# Mutating a nanobody against a Cellvibrio LysM protein

The target is peptidoglycan-binding LysM from Cellvibrio sp. PSBB006.

Target sequence: MIQFSIKPRLCVLAAKEEVCRDELEVTWAAEEARSLCLYQSGESMPLRCWENQTQGAYQFNITASTSVDFHLREEEGTQALGSEVFEVVYDQKKFRKQRRNPWSFF

Starting nanobody, numbered sequentially rather than by an antibody scheme: QVQLVESGGGSVQAGGSLRLSCAASGNIANIGWMGWFRQGPGKEREGVASIRRRKGTTYYTDSVKGRFTISQDNAKNTIYLQMNSLKPEDTAMYFCAGTPPAVDYSQNPRYWPYWGRGTQVTVSS

Structure prediction before any mutation:
């Protein structure tokens, strides 16, 4: 069992803002020593790896205009062991306009 | 104390190839990861390719995967970056970097204590 978390988890863009800029902190903990890498999902190069540790922490800057998924993977592994999302949402005006589901009109 | 010296930069037309070299000297037993970073005009320094010296594990940024190959010659304490199918957007100063063995891998240049002076790569259209 791996505990994996990201902080902050949410950025709300004001009407005139185009991107979120923030410093994220990722933490994880496991009961046994693991060798893990942190990835931004869809990217081939890991952000950070830890070798033979029971916990890890990593701080990094992000610039994002849409939500960004992160996951942990064992070194040499291909399967995600935990996932977290840095969620980007727009202000109430933009969010309502873009998120209305046409099929739910009824 | 570790010294890294890059060579092999230059100008080439789009579609061409270059091979960069980075020779390490000094306390080379104190090198775990080596890799290449690049910085274009007005841009942040970004990782390009990395190699774990002892295990041979490699990582590539998506924009170069399939075109660039990192390799090492441990007898010469040198890493290489074979750059094929070059594009104008590959134009940048390319830096060799390294870490001690005990340092866990990070894509952030701040975590890499050893740096070369860089070699310029210019790709014209």
């Amino acid at each position: 069992m791996i505990q994996f978390s990201i902080k902050p988890r949410l950025c709300v863009l004001a009407a005139k803002e185009e991107v979120c800029r923030d410093e994220l902190e990722v933490t994880w903990a496991a009961e046994e020593a693991r060798s893990l890498c942190l990835y931004q999902s869809g990217e081939s190069m890991p952000l950070r790896c830890w070798e033979n540790q029971t916990q890890g922490a990593y701080q990094f800057n992000i610039t994002a205009s849409t939500s960004v998924d992160f996951h942990l993977r064992e070194e040499e592994g291909t399967q995600a062991l935990g996932s977290e999302v840095f969620e980007v949402v727009y202000d109430q005006k933009k969010f309502r306009k873009q998120r209305r589901n046409p099929w739910s009109f009824f | 104390q570790v010294q890294l010296v890059e060579s092999g930069g230059g100008s080439v037309q789009a579609g061409g190839s270059l091979r960069l070299s980075c020779a390490a000297s000094g306390n080379i037993a104190n090198i775990g990861w080596m890799g290449w970073f690049r910085q274009g005009p007005g841009k942040e320094r970004e990782g390009v390719a990395s190699i774990r010296r002892r295990k041979g594990t490699t990582y590539y940024t998506d924009s170069v995967k399939g075109r660039f190959t990192i390799s090492q010659d441990n007898a010469k304490n040198t890493i290489y970056l074979q750059m094929n199918s070059l594009k104008p957007e590959d134009t940048a100063m390319y830096f060799c970097a390294g870490t001690p063995p005990a340092v866990d891998y990070s894509q952030n240049p701040r975590y890499w204590p050893y740096w070369g002076r860089g070699t310029q790569v210019t790709v014209s259209s």

All structures and binding changes described here are computational predictions, not experimental observations.

## Serine in place of Asp104

The first mutant has serine in place of Asp104, a CDR3 residue that lies against target Cys49 and Trp50 and hydrogen-bonds to Arg48 and the Glu51 backbone. Computed binding goes down sharply, and no reliable pose emerges. The aspartate's contacts apparently outweigh any repulsion from target Glu51.

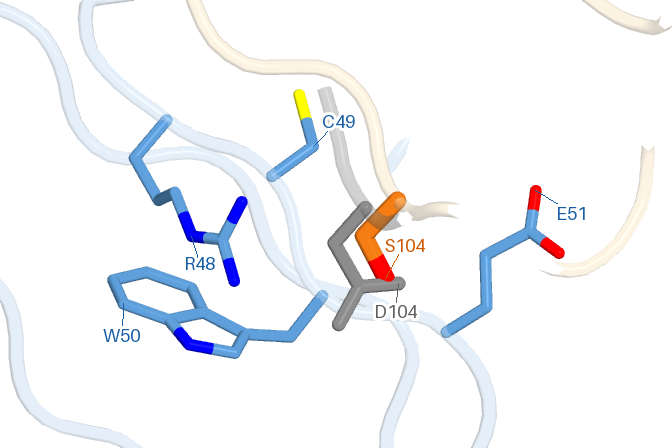
Serine (orange) in place of Asp104 (gray), with target Arg48, Cys49, Trp50 and Glu51 in blue. Dashes in these pictures mark polar contacts in a single prediction; some don't hold up in repeat predictions, and the text doesn't count them.

## Glycine in place of Ser50, histidine in place of Tyr59

In CDR2, glycine replaces Ser50, which grazes target Met45, and histidine replaces Tyr59, which rests on Met45 and Pro46. The mutant is far inferior by the score. Its placement is uncertain; histidine may cover that nonpolar patch poorly, but the glycine could also be responsible.

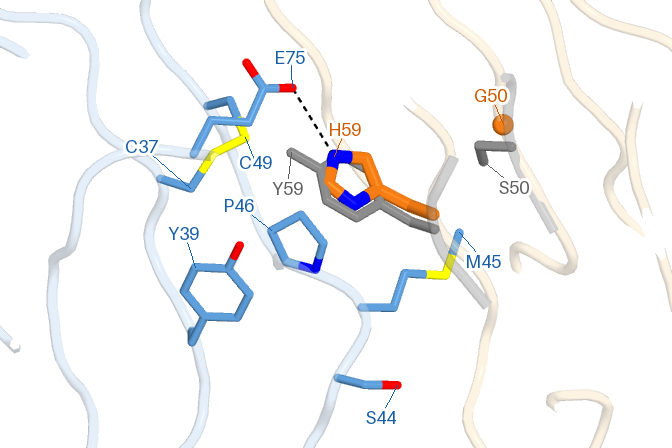
Histidine in place of Tyr59 and glycine in place of Ser50, near target Met45 and Pro46.

## Aspartate in place of Tyr105

Binder Tyr105 sits against target Pro46 and Cys49, pairing backbones with the latter. With aspartate in its place, predicted affinity decreases steeply. There is no dependable pose, plausibly because a small charged group cannot stand in for a ring on a nonpolar surface.

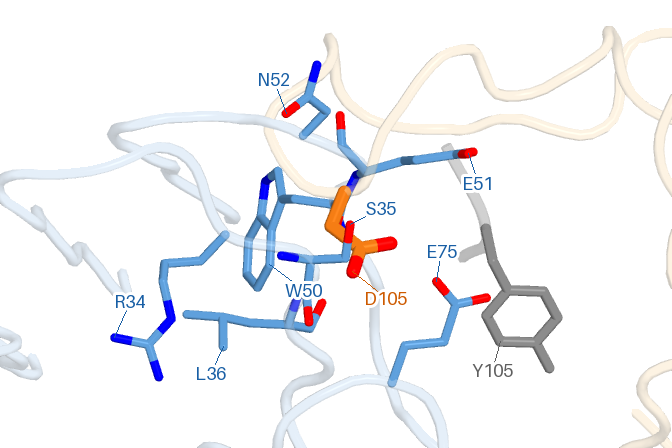
Aspartate in place of Tyr105, overlaid on the parent's pose, with target Trp50, Glu51 and Asn52.

## Valine in place of Ile28, isoleucine in place of Ser106

Valine replaces Ile28, which has no lasting target contact, and isoleucine replaces Ser106, which hydrogen-bonds to target Tyr58. This mutant outperforms the starting design in silico and becomes the parent.

Ile106 lies against target Arg48 and Tyr58. Binder Asp104 trades its backbone hydrogen bond to Arg48 for a salt bridge, while binder Tyr111 loses contact with Tyr58. The added nonpolar packing is the likelier cause, though neither mutation is tested alone.

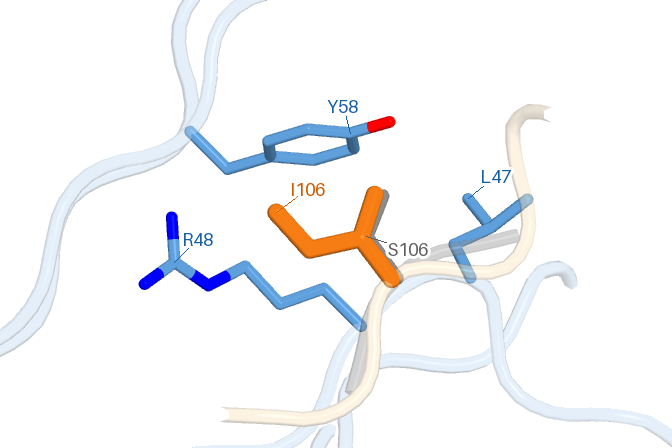
Isoleucine in place of Ser106, with target Leu47, Arg48 and Tyr58.

## Mutations at Val28, Thr57, Ile106 and Gln107

Here isoleucine stands in place of Val28, Thr57 and Gln107, and glycine in place of Ile106. Val28 is off the interface, Thr57 brushes target Glu75, and Ile106 covers Arg48 and Tyr58. Gln107 lies along target Met45 to Leu47, hydrogen-bonding to their backbone. Together the mutations are predicted to impair binding severely. No convincing complex forms, perhaps because two adjacent CDR3 contacts change at once.

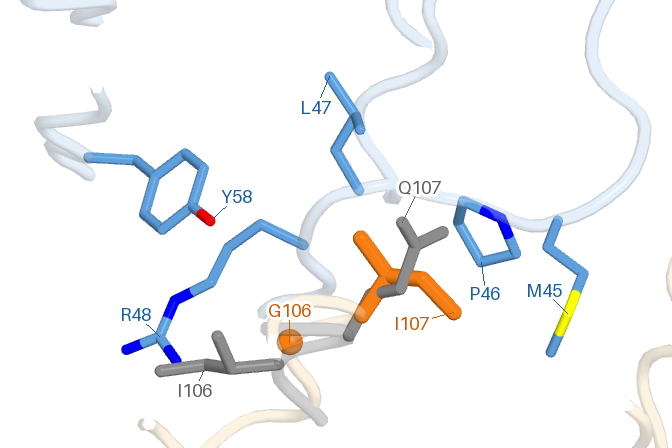
Isoleucine in place of Gln107 and glycine in place of Ile106, with target Met45 to Arg48 and Tyr58.

## Mutations at Ser50, Lys55, Asp104 and Ile106

This mutant has tyrosine in place of Ser50, glutamine in place of Lys55, alanine in place of Asp104 and phenylalanine in place of Ile106. In the parent, Lys55 and Asp104 form salt bridges with target Glu51 and Arg48 respectively, Ser50 skims Met45, and Ile106 meets Arg48 and Tyr58. Computed binding goes far down. The pose is unresolved, and either lost charge pairs or added bulk could be the reason.

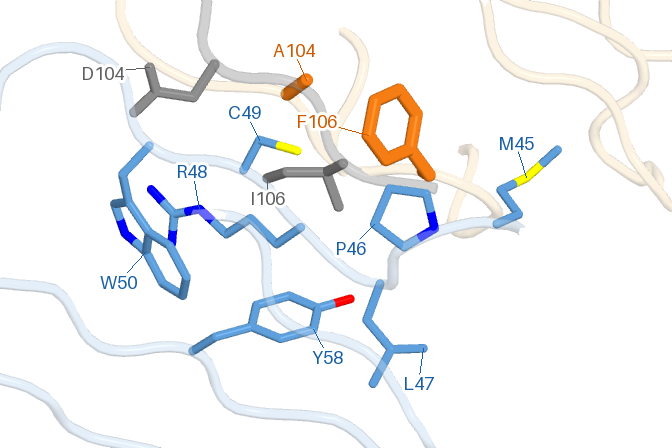
Phenylalanine in place of Ile106 and alanine in place of Asp104, with target Arg48, Cys49, Trp50 and Tyr58.

## Glycine in place of Gln107

Glycine in place of Gln107 removes the side chain running along target Met45, Pro46 and Leu47. Predicted affinity decreases. Only the backbone pairing with Leu47 survives, suggesting that the side chain contributes but is not needed to hold the pose.

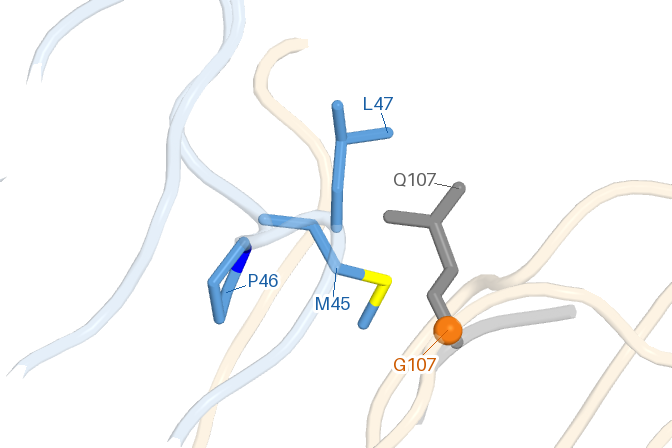
Glycine in place of Gln107, with target Met45, Pro46 and Leu47.

## Serine in place of Arg110

Arg110 in CDR3 makes no persistent contact with the target. Serine in its place is superior by the score and is carried forward. The serine makes none either, but binder Tyr111 settles back onto target Tyr58, so the effect may be indirect, through the shape of the loop.

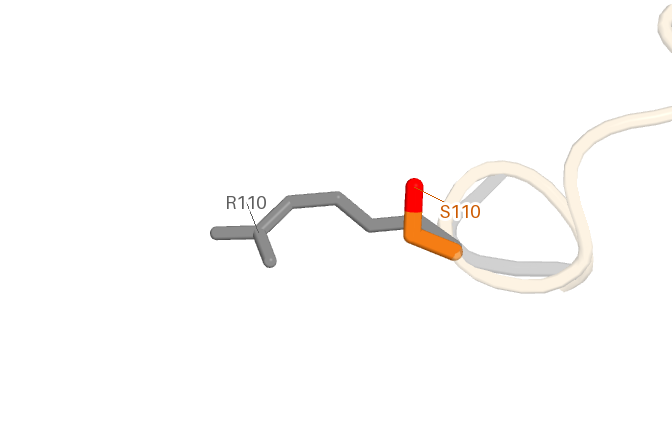
Serine in place of Arg110, with no target residue near enough to show.

## Glutamine in place of Ile106

Glutamine in place of Ile106 puts a polar group where the parent touches target Arg48 and Tyr58. The mutant underperforms badly in silico. Gln106 still reaches Arg48, but both it and binder Tyr111 are off Tyr58, which argues that this ring favors a hydrophobic neighbor.

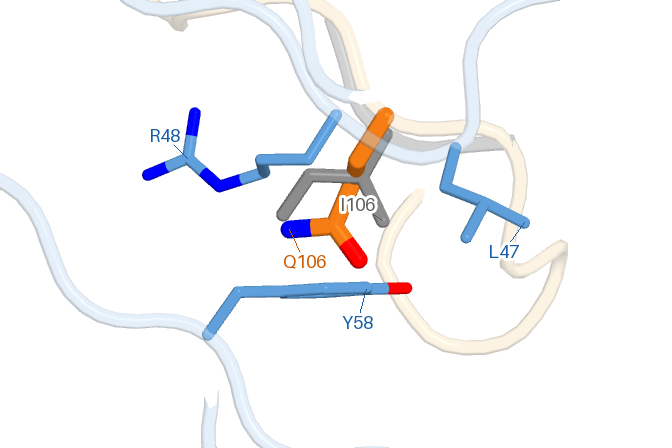
Glutamine in place of Ile106, with target Leu47, Arg48 and Tyr58.

## Mutations at Ser50, Arg52, Tyr59 and Tyr105

Threonine goes in place of Ser50, lysine in place of Arg52, phenylalanine in place of Tyr59 and arginine in place of Tyr105. Arg52 pairs with target Glu51 and Glu75, the tyrosines together cover Met45, Pro46 and Cys49, and Ser50 is marginal. Predicted affinity decreases greatly, leaving no trustworthy pose. A charge on the nonpolar patch is one suspect among several.

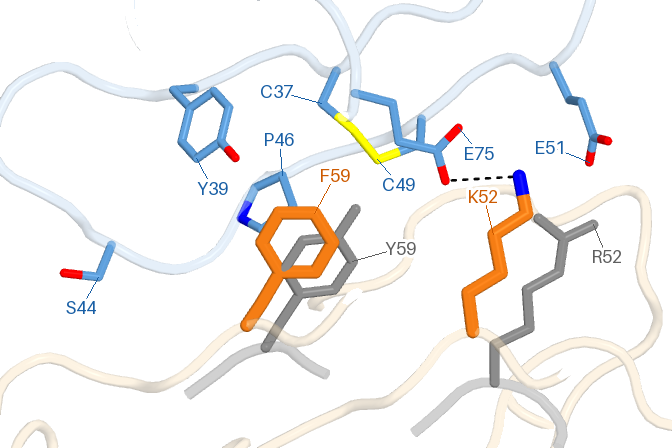
Phenylalanine in place of Tyr59 and lysine in place of Arg52, with target Pro46, Cys49, Glu51 and Glu75.

## Arginine in place of Tyr105

Arginine in place of Tyr105 now comes alone, removing the ring from target Pro46 and Cys49. Computed binding goes down heavily, and the nanobody cannot be placed with confidence. This mutation could by itself account for the previous result, and the site seems to reject either charge.

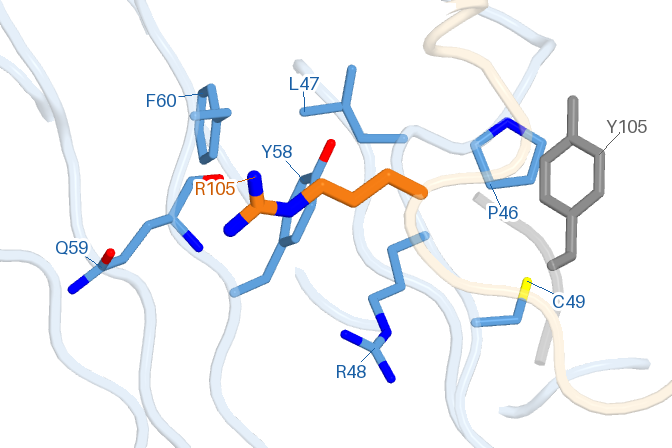
Arginine in place of Tyr105, overlaid on the parent's pose, with target Pro46 to Cys49 and Tyr58.

## Arginine in place of Gln107

Binder Gln107 rests on target Met45 and Leu47 and hydrogen-bonds to the backbone there and at Pro46. Arginine in its place is predicted to improve binding and joins the parent.

Arg107 gives up the Pro46 hydrogen bond, keeps the other contacts and adds a salt bridge to target Glu43. Its long aliphatic stem probably does glutamine's packing job while the charged tip reaches the acid.

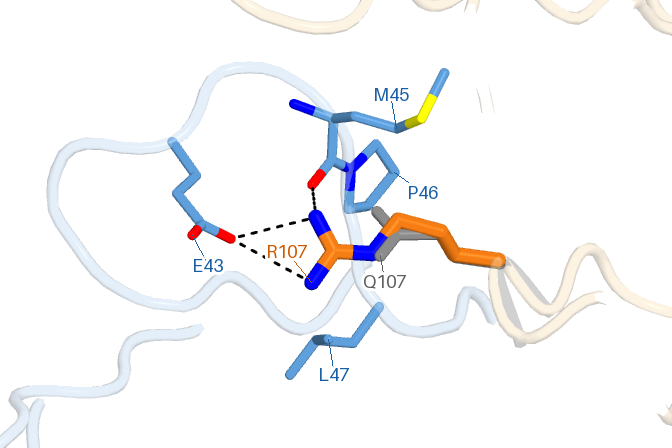
Arginine in place of Gln107, with target Glu43, Met45, Pro46 and Leu47.

## Aspartate in place of Asn108, glutamate in place of Tyr111

Aspartate replaces Asn108, which just reaches target Tyr58, and glutamate replaces Tyr111, which leans on that ring. Predicted affinity is essentially unchanged, and the parent stays. Asp108 remains peripheral and Glu111 finds no stable partner, so the Tyr111 contact looks dispensable.

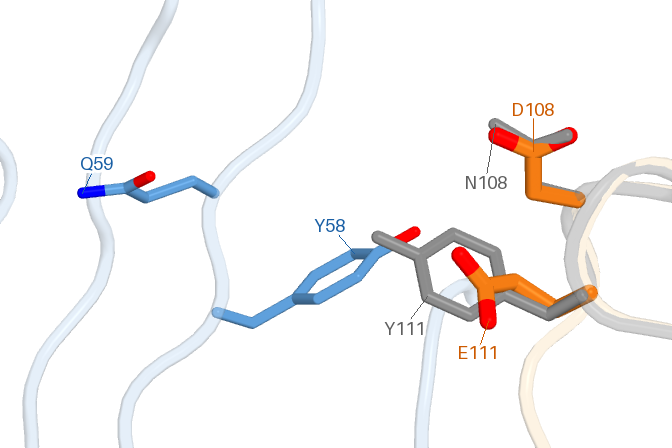
Glutamate in place of Tyr111 and aspartate in place of Asn108, with target Tyr58 and Gln59.

## Aspartate in place of Asn108

This mutant carries only aspartate in place of Asn108, at the fringe of target Tyr58. It is about level with the parent by the score and is not kept. The contact stays glancing, presumably too slight for the charge to matter.

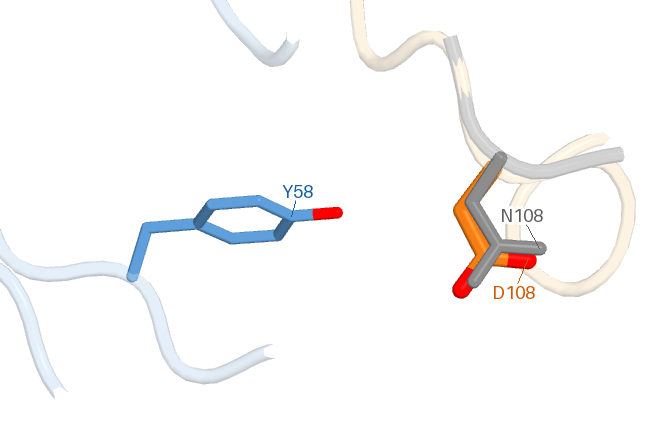
Aspartate in place of Asn108, beside target Tyr58.

## Mutations at Tyr59, Tyr105, Asn108 and Tyr111

Glutamate comes in place of Tyr59, leucine in place of Tyr105, threonine in place of Asn108 and asparagine in place of Tyr111. The first two positions share target Pro46 and Cys49, and the others border Tyr58. The mutant is greatly inferior by the score and has no well-defined pose. Since positions 108 and 111 have tolerated change, losing the rings at 59 and 105 is the likelier cause.

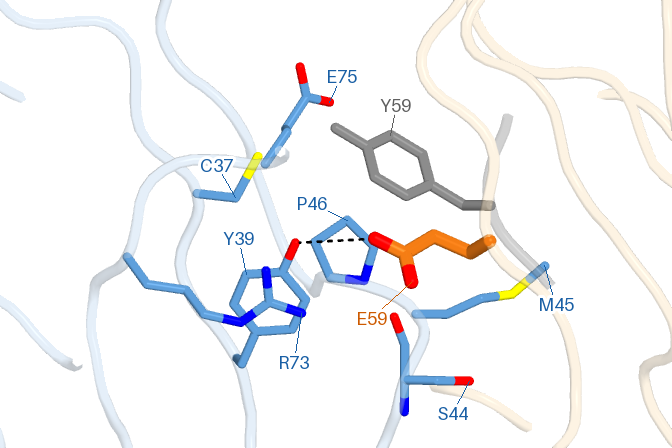
Glutamate in place of Tyr59, with target Tyr39, Met45, Pro46 and Glu75.

## Mutations at Ala29, Thr99, Val103 and Asn108

Here we have serine in place of Ala29, leucine in place of Thr99, alanine in place of Val103 and aspartate in place of Asn108. Asn108 brushes target Tyr58, and the rest have no consistent contact. Computed binding goes up, and all four are carried forward.

None gains a contact, but binder Asp104 now lies against target Glu51 and loses its salt bridge to Arg48. These shifts do not clearly explain the gain. Asp108 was neutral alone, so the other mutations may be adjusting the loops.

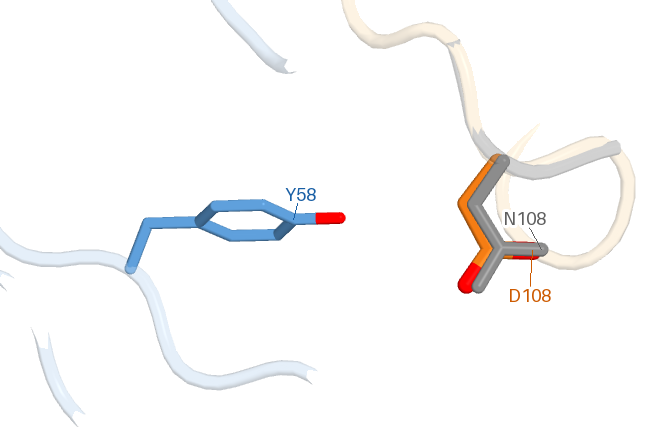
Aspartate in place of Asn108, with target Tyr58.

## Arginine in place of Tyr59

Binder Tyr59 spans target Met45, Pro46 and Cys49. With arginine in its place, the mutant underperforms in silico. Arg59 retains only Pro46, binder Thr57 loses a hydrogen bond to target Glu76, and binder Asp104 loses its packing against Glu51. A flat ring probably fits this patch better than a flexible charged chain.

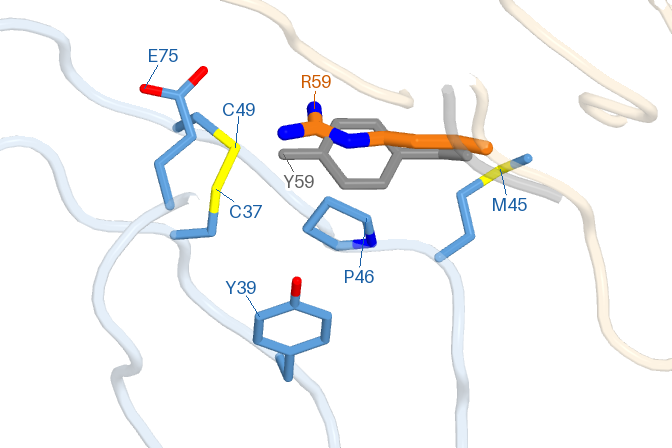
Arginine in place of Tyr59, with target Met45, Pro46 and Cys49.

## Alanine in place of Arg54, phenylalanine in place of Tyr105

Alanine replaces Arg54, which forms a salt bridge with target Glu51, and phenylalanine replaces Tyr105, over target Pro46 and Cys49. Computed binding holds about steady, and the parent is retained. Phe105 preserves the tyrosine's contacts and adds target Met45, while Ala54 leaves the interface. Unless the effects cancel, neither the hydroxyl nor this salt bridge matters much.

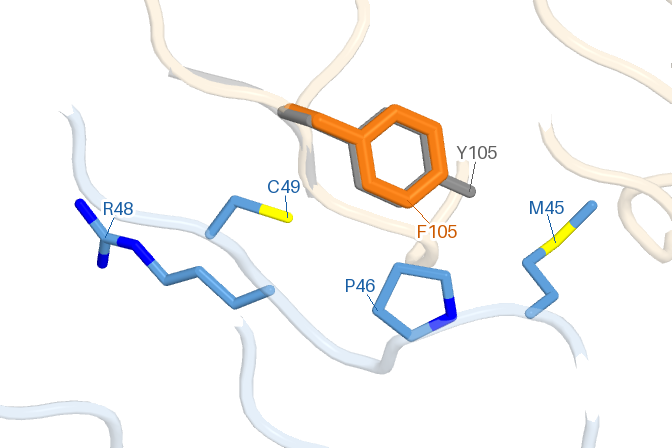
Phenylalanine in place of Tyr105, with target Met45, Pro46, Arg48 and Cys49.

## Isoleucine in place of Tyr105, tryptophan in place of Arg107

Isoleucine replaces Tyr105, on target Pro46 and Cys49, and tryptophan replaces Arg107, which engages target Glu43, Met45 and Leu47. The pair is predicted to impair binding strongly. No credible pose remains; isoleucine may be a poor substitute for a ring, and tryptophan cannot form the salt bridge, but their effects cannot be separated.

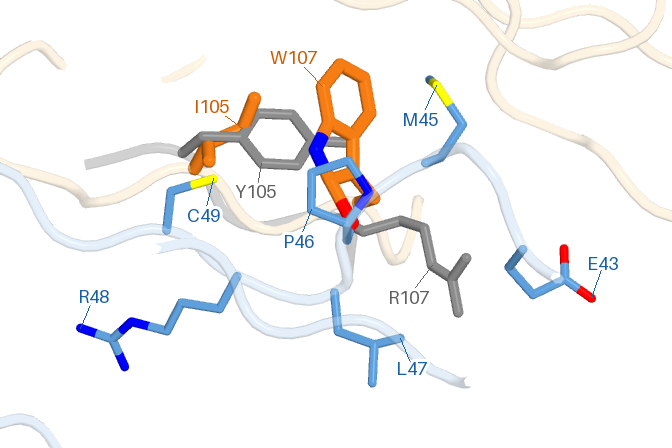
Tryptophan in place of Arg107 and isoleucine in place of Tyr105, with target Glu43 and Met45 to Cys49.

## What this target wants from a binder

The best design carries Val28, Ser29, Leu99, Ala103, Ile106, Arg107, Asp108 and Ser110. It is far superior to the start by the score, and its interface is confidently predicted.

Final sequence: QVQLVESGGGSVQAGGSLRLSCAASGNVSNIGWMGWFRQGPGKEREGVASIRRRKGTTYYTDSVKGRFTISQDNAKNTIYLQMNSLKPEDTAMYFCAGLPPAADYIRDPSYWPYWGRGTQVTVSS

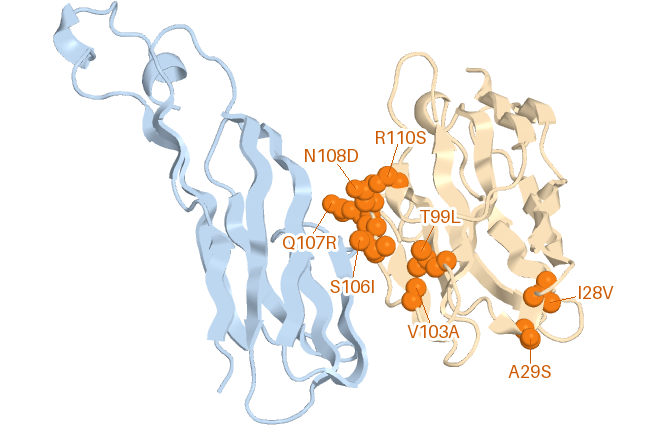
The final complex, with the target pale blue, the binder pale orange and side chains that differ from the start as orange spheres.

The predictions favor a CDR3 whose positions 105 and 107 pair backbones with target Cys49 and Leu47. Along this stretch they prefer aspartate at 104, an aromatic ring at 105, hydrophobic isoleucine at 106 against target Arg48 and Tyr58, and arginine at 107 reaching target Glu43. In CDR2, they favor tyrosine at 59 over target Met45, Pro46 and Cys49.

Binder Arg52 pairs with target Glu51 and Glu75, and framework Asp62 and Lys65 meet target Ser44, though no mutant isolates their contributions. Binder positions 54, 108 and 111 appear tolerant, and mutations outside the contact surface, such as serine in place of Arg110, can raise predicted affinity.

The changes to avoid, by these predictions, are a charge in place of either ring at 59 or 105, a smaller neutral residue at 104, a polar side chain at 106 and loss of the side chain at 107.